# Side chain replacements in a minibinder against a DUF1311 protein

A phenylalanine projects from one helix of the target, a DUF1311 domain-containing protein from Shewanellaceae, and meets the second and third helices of an 84-residue minibinder. Every complex described here is modeled, and every binding outcome is a prediction rather than a measurement.

Target: MIKYIVFITCFISLTVQADEIFCDKASNTFQMNQCTKQDMVAADAQLEQYLGKAKQKYQKETNVLAALVHAQKVWVNYRKAQCDAIYEKWSGGTLSGVIYGKCMARLTRERTHSVWEDYLTYMDSTPALLPEPK

Starting binder: MSITEKLKEALELVKKHSKDPEIVKSFAEDLENFLAGRPVKFYAFLLISALEQAASELEEDPEKREAARKLREAAEALEEWIKS

Predicted starting complex, target first:
Amino acid sequence: MIKYIVFITCFISLTVQADEIFCDKASNTFQMNQCTKQDMVAADAQLEQYLGKAKQKYQKETNVLAALVHAQKVWVNYRKAQCDAIYEKWSGGTLSGVIYGKCMARLTRERTHSVWEDYLTYMDSTPALLPEPK
Amino acid sequence: MSITEKLKEALELVKKHSKDPEIVKSFAEDLENFLAGRPVKFYAFLLISALEQAASELEEDPEKREAARKLREAAEALEEWIKS
Repeated sequence: MIKYIVFITCFISLTVQADEIFCDKASNTFQMNQCTKQDMVAADAQLEQYLGKAKQKYQKETNVLAALVHAQKVWVNYRKAQCDAIYEKWSGGTLSGVIYGKCMARLTRERTHSVWEDYLTYMDSTPALLPEPK
Repeated sequence: MSITEKLKEALELVKKHSKDPEIVKSFAEDLENFLAGRPVKFYAFLLISALEQAASELEEDPEKREAARKLREAAEALEEWIKS
């Protein structure tokens, strides 16, 4: 009686783990700033994706689209002002750039969530057009 | 020299002397974004950190200490620009 046992080895991609390991091991100011850059670039790309979807949903409702575009312009100025204020609070430290970049990324993720909630969900049980952003 | 001219000179020194391809790549990308003006202060911080890291690398070689000095001068000018 021959029993066939198939062991499927789950290989974890080293490229994904390498990125996580790099930021977990950031030990100097340059490396910490590069990790902050990764975080901000990802947050910005996510916001652009969710904004793009919202603009597409409302493309035929010209007053809604115009108001969304205006609100986004004002929000960009708010993000700068708020992160400038946090920088002034922390000014003079070697991690000022990391603090500034983390402020930028945090506010950008919060904006993405607001865009999702306000434009990409429905009042009933209809599924949202995109997943709730993290 | 203007801050832009200092940063462009710094890029050429980094390309010529640095052995770290990630510093070369990241500095070039961040300078392009800084010159495009969005978001300028964020990219200024990235450039400062790269300039200081590259200067520390180059200071280990006596033949590259003048290049390292210019990288540190560019970082200082950029710090003053941020405060202005």

That phenylalanine is the target's F30, initially touched by binder residues I23, A50 and Q53. The binder's E29 and D30, on helix 2, form salt bridges with target K37, while its F42 and F45, on helix 3, lie against the surface around target Y100. Each trial modifies the incumbent, the best design so far.

1. If I introduce K41S/S49E, does predicted binding go down? Yes, it drops sharply. In the starting binder's helix 3, K41 forms a salt bridge with target D84 and leans on target Y100, while S49 touches target N33. The variant cannot be placed reliably, so its contacts are unknown. Losing the charge pair or adding a longer, acidic side chain could be responsible, and the trial cannot separate them.

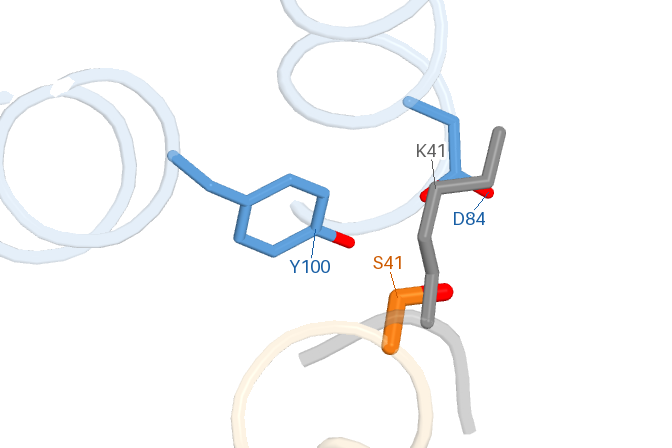
K41S near target D84 and Y100, with the old side chain in gray, the new one in orange and target residues in blue. Each close-up shows one of several predicted models, with close polar atoms joined by dashes; some don't hold up in repeat predictions, and the text doesn't count them.

2. Does I23K/F45M improve modeled recognition of the target? No, recognition becomes much worse. Lysine at binder position 23, on helix 2, still touches target F30. Methionine at 45 keeps the ring's contacts with target Y87, G97 and Y100 but loses S96. The binder's A50 and Q53 also leave target F30, and new hydrogen bonds from its S26 and S49 apparently do not compensate. Either replacement might weaken hydrophobic packing.

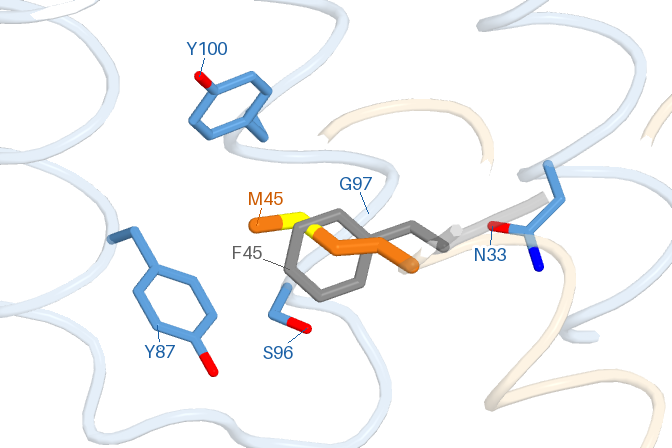
F45M with target N33, Y87, S96, G97 and Y100.

3. Is S26M/E29Q a favorable change for predicted binding? No, it is unfavorable. On helix 2, methionine reaches target F30 and Q34, which serine only grazes. Neutral glutamine, however, gives up the salt bridge to target K37, a loss that may outweigh the added packing. The starting design remains the incumbent.

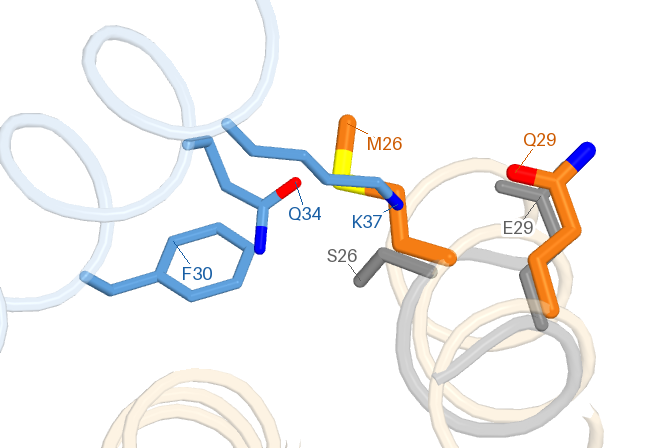
S26M and E29Q beside target F30, Q34 and K37.

4. Can I make E22Q/S26Y without losing binding? Yes, binding is expected to improve. Both positions lie on helix 2. Glutamine at 22 meets target F30, where glutamate has no lasting contact. Tyrosine at 26 rests against target I21, F30 and Q34 and forms a hydrogen bond with the backbone of target D19. The binder's D30 also gains a hydrogen bond to target Q34. The ring plausibly fills space that serine leaves empty, although the gain belongs to the pair. Both replacements are carried forward.

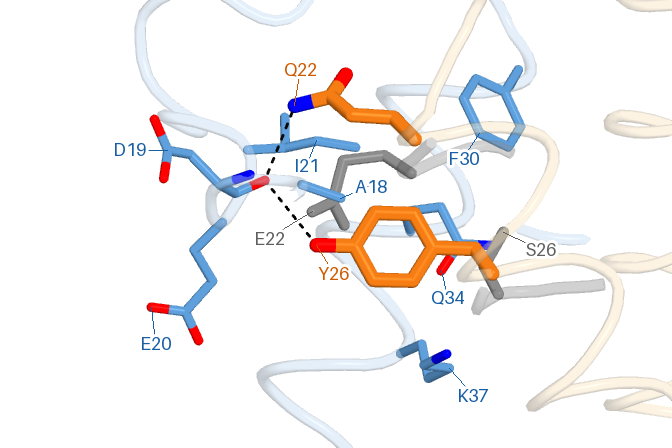
E22Q and S26Y with target A18 through I21, F30, Q34 and K37.

5. True or false: would Q53E boost predicted affinity? False; it stays about level. On helix 3, glutamate keeps glutamine's contact with target F30 and adds a hydrogen bond to target N28. The similar shapes may explain the tolerance, but the extra bond brings no clear benefit. The incumbent keeps Q53.

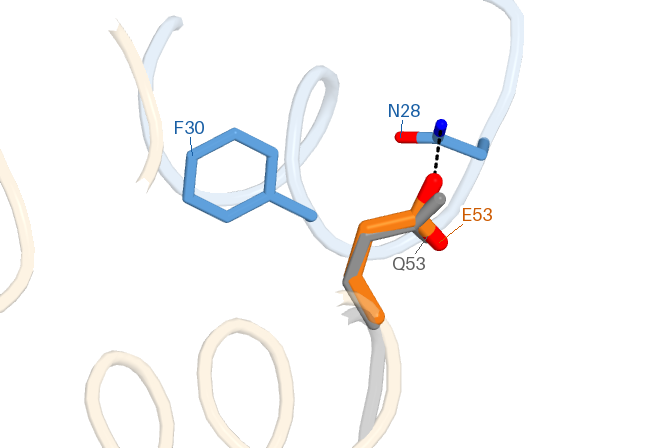
Q53E next to target N28 and F30.

6. If I introduce E29R/L46M, does computed binding fall? Yes, it falls. Methionine at 46, on helix 3, touches target N33 and K37 just as leucine does. Arginine at 29 loses the salt bridge to target K37 and finds no stable partner. Reversing the charge near a lysine is the likelier cause, though the methionine cannot be cleared.

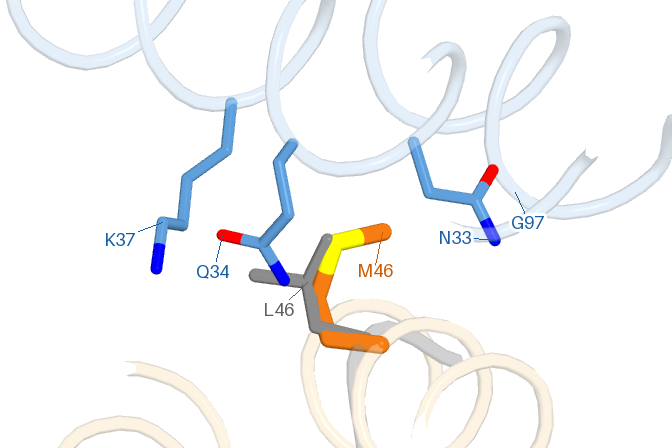
L46M with target N33, Q34, K37 and G97.

7. Does P39D give better predicted recognition of the target? Yes, recognition improves. Proline, in the binder loop before helix 3, touches target M104. Aspartate keeps that contact and adds a salt bridge to target R79, which seems to outweigh sitting near the negative charge of target D44. Farther away, binder Q53 gains a hydrogen bond to target N28. P39D joins the incumbent.

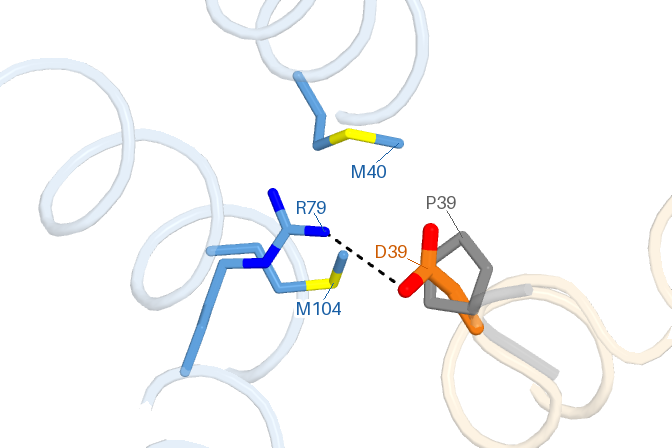
P39D with target M40, R79 and M104.

8. Would A50V be favorable for modeled binding? No, it is unfavorable. Both side chains touch target F30 from helix 3, but with valine the neighboring S49 and Q53 of the binder lose their hydrogen bonds to target N33 and N28, respectively. A branched side chain may be too bulky to let this stretch of helix settle as before.

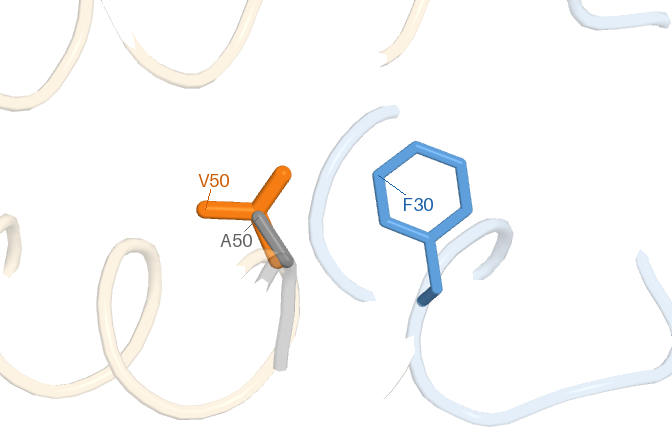
A50V beside target F30.

9. Can I use Y26D without worrying about binding? No, predicted binding drops steeply. Tyrosine covers target I21, F30 and Q34, whereas aspartate only brushes target Q34 and K37. The disruption spreads along binder helix 2: I23 leaves target F30, E29 loses its salt bridge, and D30 loses its hydrogen bond. A short, charged group appears a poor substitute for a ring on this partly hydrophobic patch.

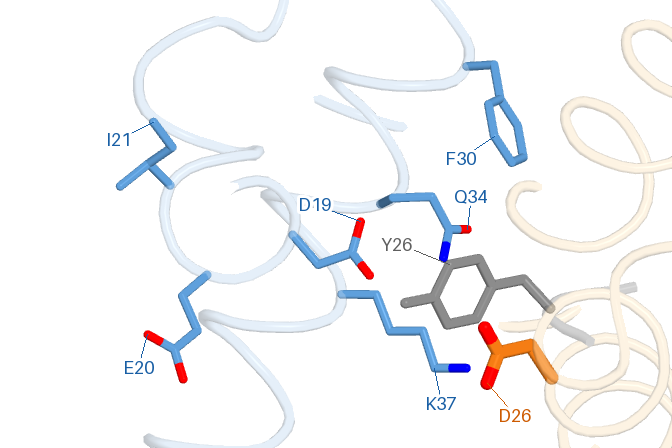
Y26D with target D19, E20, I21, F30, Q34 and K37.

10. True or false: would Q22N/Y26F raise computed affinity? False; it remains about the same. The shorter asparagine retains target F30 but loses glutamine's contact with target A18. Phenylalanine preserves tyrosine's contacts with target I21, F30 and Q34, suggesting that the ring matters more than its hydroxyl. Neither replacement is adopted.

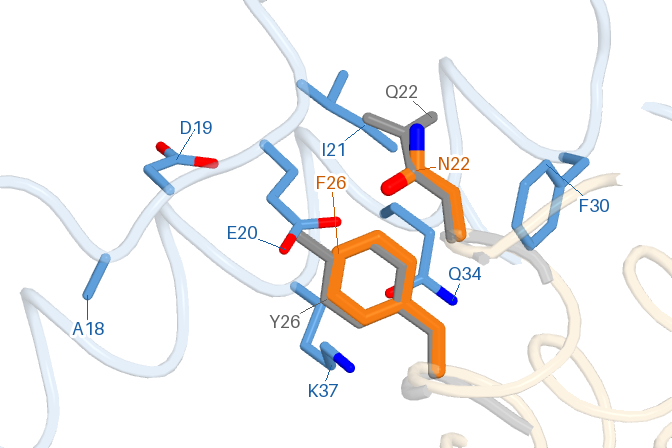
Q22N and Y26F with target A18 through I21, F30, Q34 and K37.

11. So if I introduce Y26F alone, does predicted binding go down? No, it holds steady. The ring still meets target F30 and Q34, although here it misses target I21. With the replacement isolated, the hydroxyl looks dispensable. Removing it offers no clear gain either, so the incumbent keeps Y26.

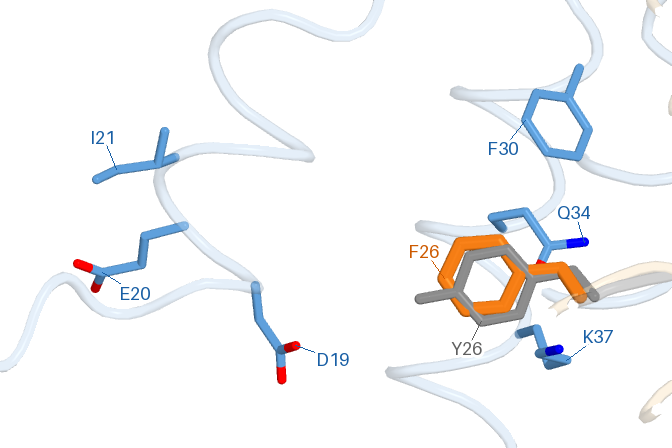
Y26F near target D19, E20, I21, F30, Q34 and K37.

12. Does Y26R/I82L improve recognition in the model? No, it worsens greatly. Arginine makes only glancing contact with target Q34 and K37, abandoning target I21 and F30. On binder helix 4, leucine scarcely reaches target Y87, which isoleucine rests against. Either could contribute, but the pattern echoes Y26D: binder I23 again leaves target F30, and binder D30 again loses its bond to target Q34.

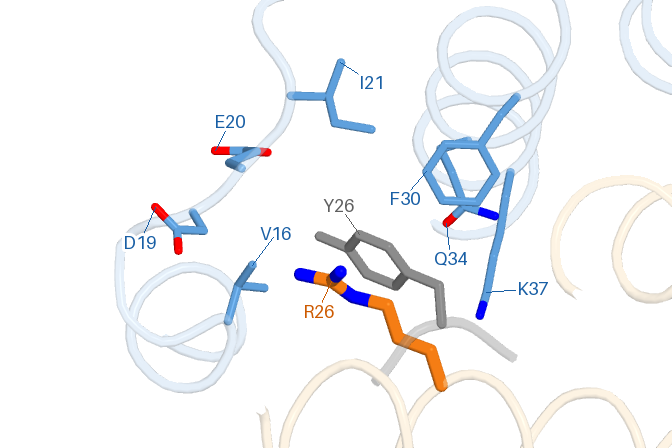
Y26R with target V16, D19, E20, I21, F30, Q34 and K37.

13. Is F42K a favorable replacement for predicted binding? No, it is strongly unfavorable. The binder's phenylalanine nestles among target T36, K37, M40, Y100, G101 and M104, and lysine retains only M40 and Y100. The nearby salt bridge between binder D39 and target R79 disappears too. This largely nonpolar hollow probably suits a broad ring much better than a thin chain with a charged tip.

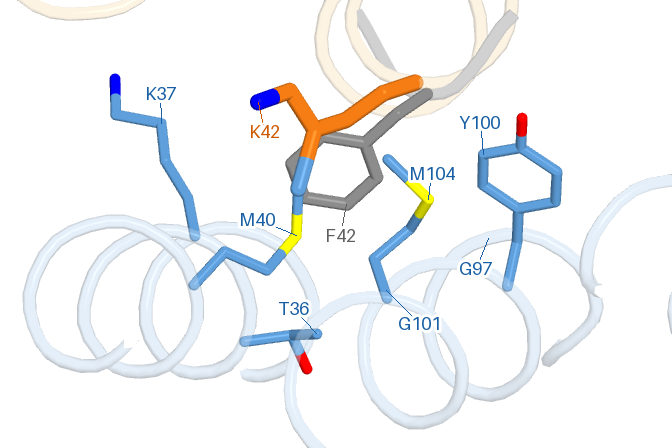
F42K among target T36, K37, M40, G97, Y100, G101 and M104.

14. Can I make E29Y/L46N and expect to keep binding? No, a large loss is predicted. Tyrosine at 29 trades the salt bridge to target K37 for a faint contact with target V41. Asparagine at 46 still meets target K37 but loses leucine's contact with target N33. The lost charge pair and the reduced nonpolar surface may both matter.

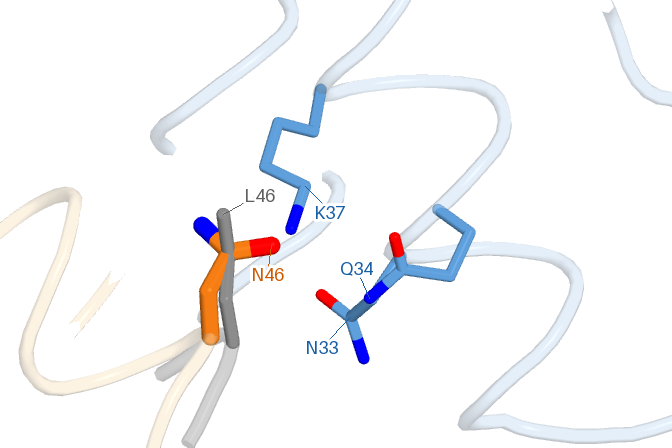
L46N beside target N33, Q34 and K37.

15. True or false: would D30N increase modeled affinity? False; it goes down. The binder's aspartate forms a salt bridge with target K37 and a hydrogen bond with target Q34. Asparagine loses both, instead touching that lysine and hydrogen bonding to it. Because the side chains are nearly the same size, the result suggests that charge matters here.

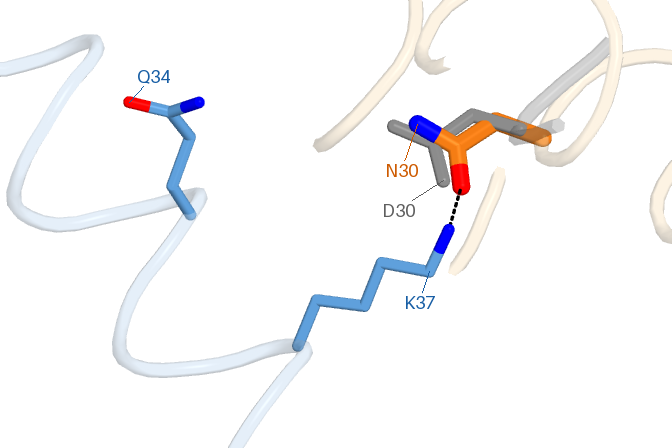
D30N with target Q34 and K37.

16. If I introduce S49F/Q53F, does predicted binding drop? Yes, by a wide margin. In the incumbent, S49 and Q53 both touch target F30 and form hydrogen bonds with target N33 and N28, respectively. The new rings find contacts, F49 with target N33 and T94 and F53 with target N28 and F30, but cannot supply those bonds. Lost polarity, excess bulk or both could explain the decline.

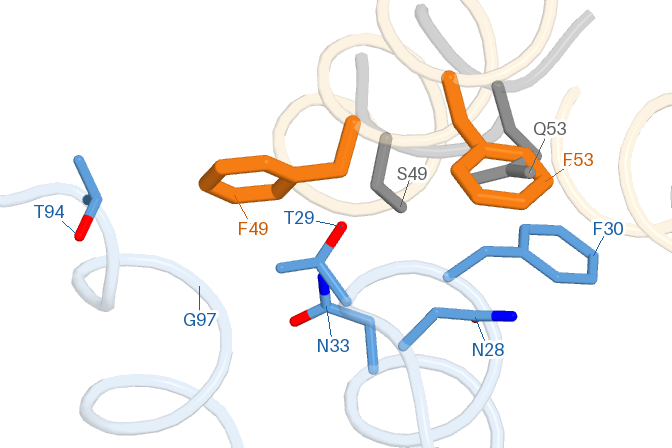
S49F and Q53F with target N28, T29, F30, N33, T94 and G97.

17. Does D30E improve computed recognition of the target? No, recognition worsens. Glutamate keeps both the salt bridge to target K37 and the hydrogen bond to target Q34, so its own contacts do not explain the result. As with D30N, however, binder F42 loses target M104, and binder S49 loses its hydrogen bond to target N33. Aspartate's charge and length together may seat the binder better.

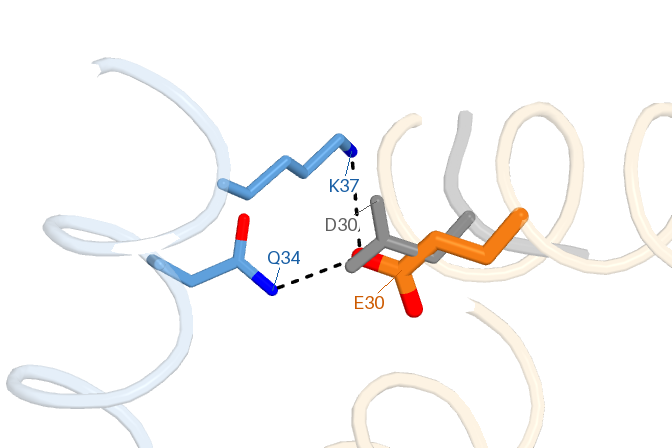
D30E with target Q34 and K37.

18. Would L46R/A50G be favorable for predicted binding? No, it is highly unfavorable. The incumbent's L46 lies against target N33 and K37, and its A50 against target F30. The variant yields no trustworthy arrangement to compare. Arginine might repel the target's lysine, and glycine removes a methyl group and tends to loosen helices, but both explanations are conjecture.

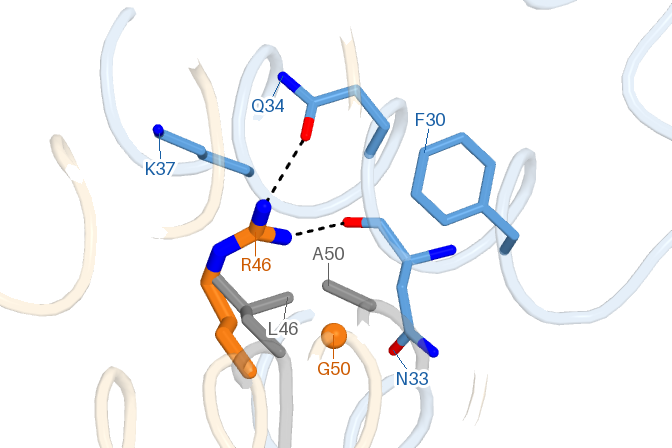
L46R and A50G with target F30, N33, Q34 and K37.

19. Can I adopt Y26N/E29K without sacrificing binding? No, binding is expected to fall sharply. Asparagine gives up the ring's contacts with target I21, F30 and Q34, and lysine loses the salt bridge to target K37 without gaining a steady partner. Both losses recall earlier setbacks on binder helix 2, though their shares here are unknown.

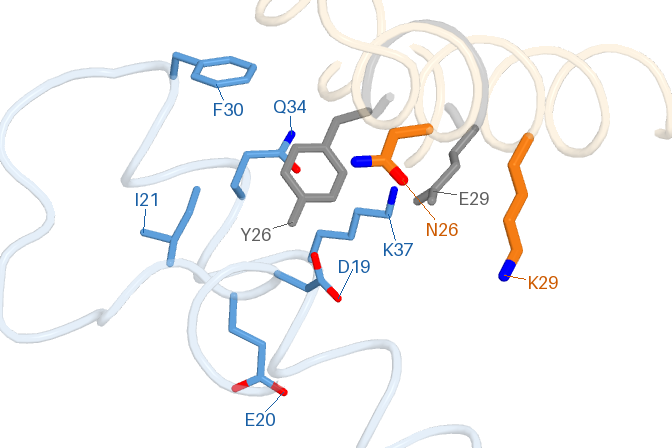
Y26N and E29K with target D19, E20, I21, F30, Q34 and K37.

The best design overall is the incumbent from trial 7, carrying E22Q/S26Y/P39D. Its predicted binding is far better than the starting binder's, and its interface is modeled with confidence.

Final binder: MSITEKLKEALELVKKHSKDPQIVKYFAEDLENFLAGRDVKFYAFLLISALEQAASELEEDPEKREAARKLREAAEALEEWIKS

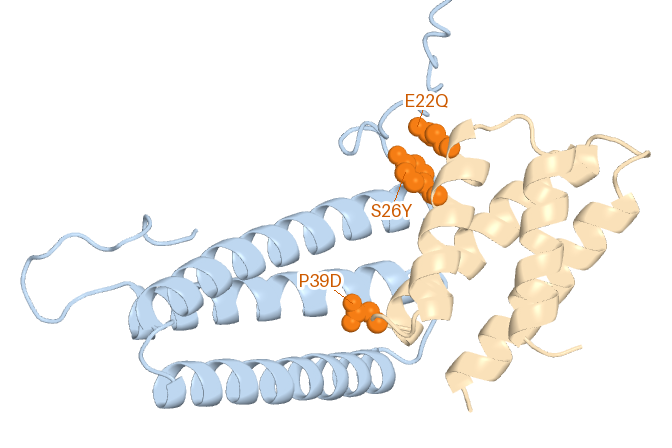
The final complex, with the target in pale blue, the binder in pale orange and the side chains changed by E22Q/S26Y/P39D as orange spheres.

For this target, the predictions favor aromatic rings at binder positions 26 and 42: tyrosine or phenylalanine at 26 against target F30 and Q34, and phenylalanine at 42 by target M40 and Y100. The binder's I23, F45, L46 and I82 supply further hydrophobic contact, and its Q22 adds contact with target F30, although these positions are changed only in pairs.

Around that packing, the predictions favor complementary charges: binder E29 and D30 facing target K37, binder D39 facing target R79, and probably binder K41 facing target D84. Aspartate outperforms both glutamate and asparagine at 30. On helix 3, the models prefer a small alanine at 50, flanked by hydrogen bonding side chains, with serine at 49 and glutamine or glutamate at 53.

The changes to avoid, on these predictions, are charged or small polar residues in place of the rings, loss of the acids near target K37, and added bulk around binder positions 49, 50 and 53.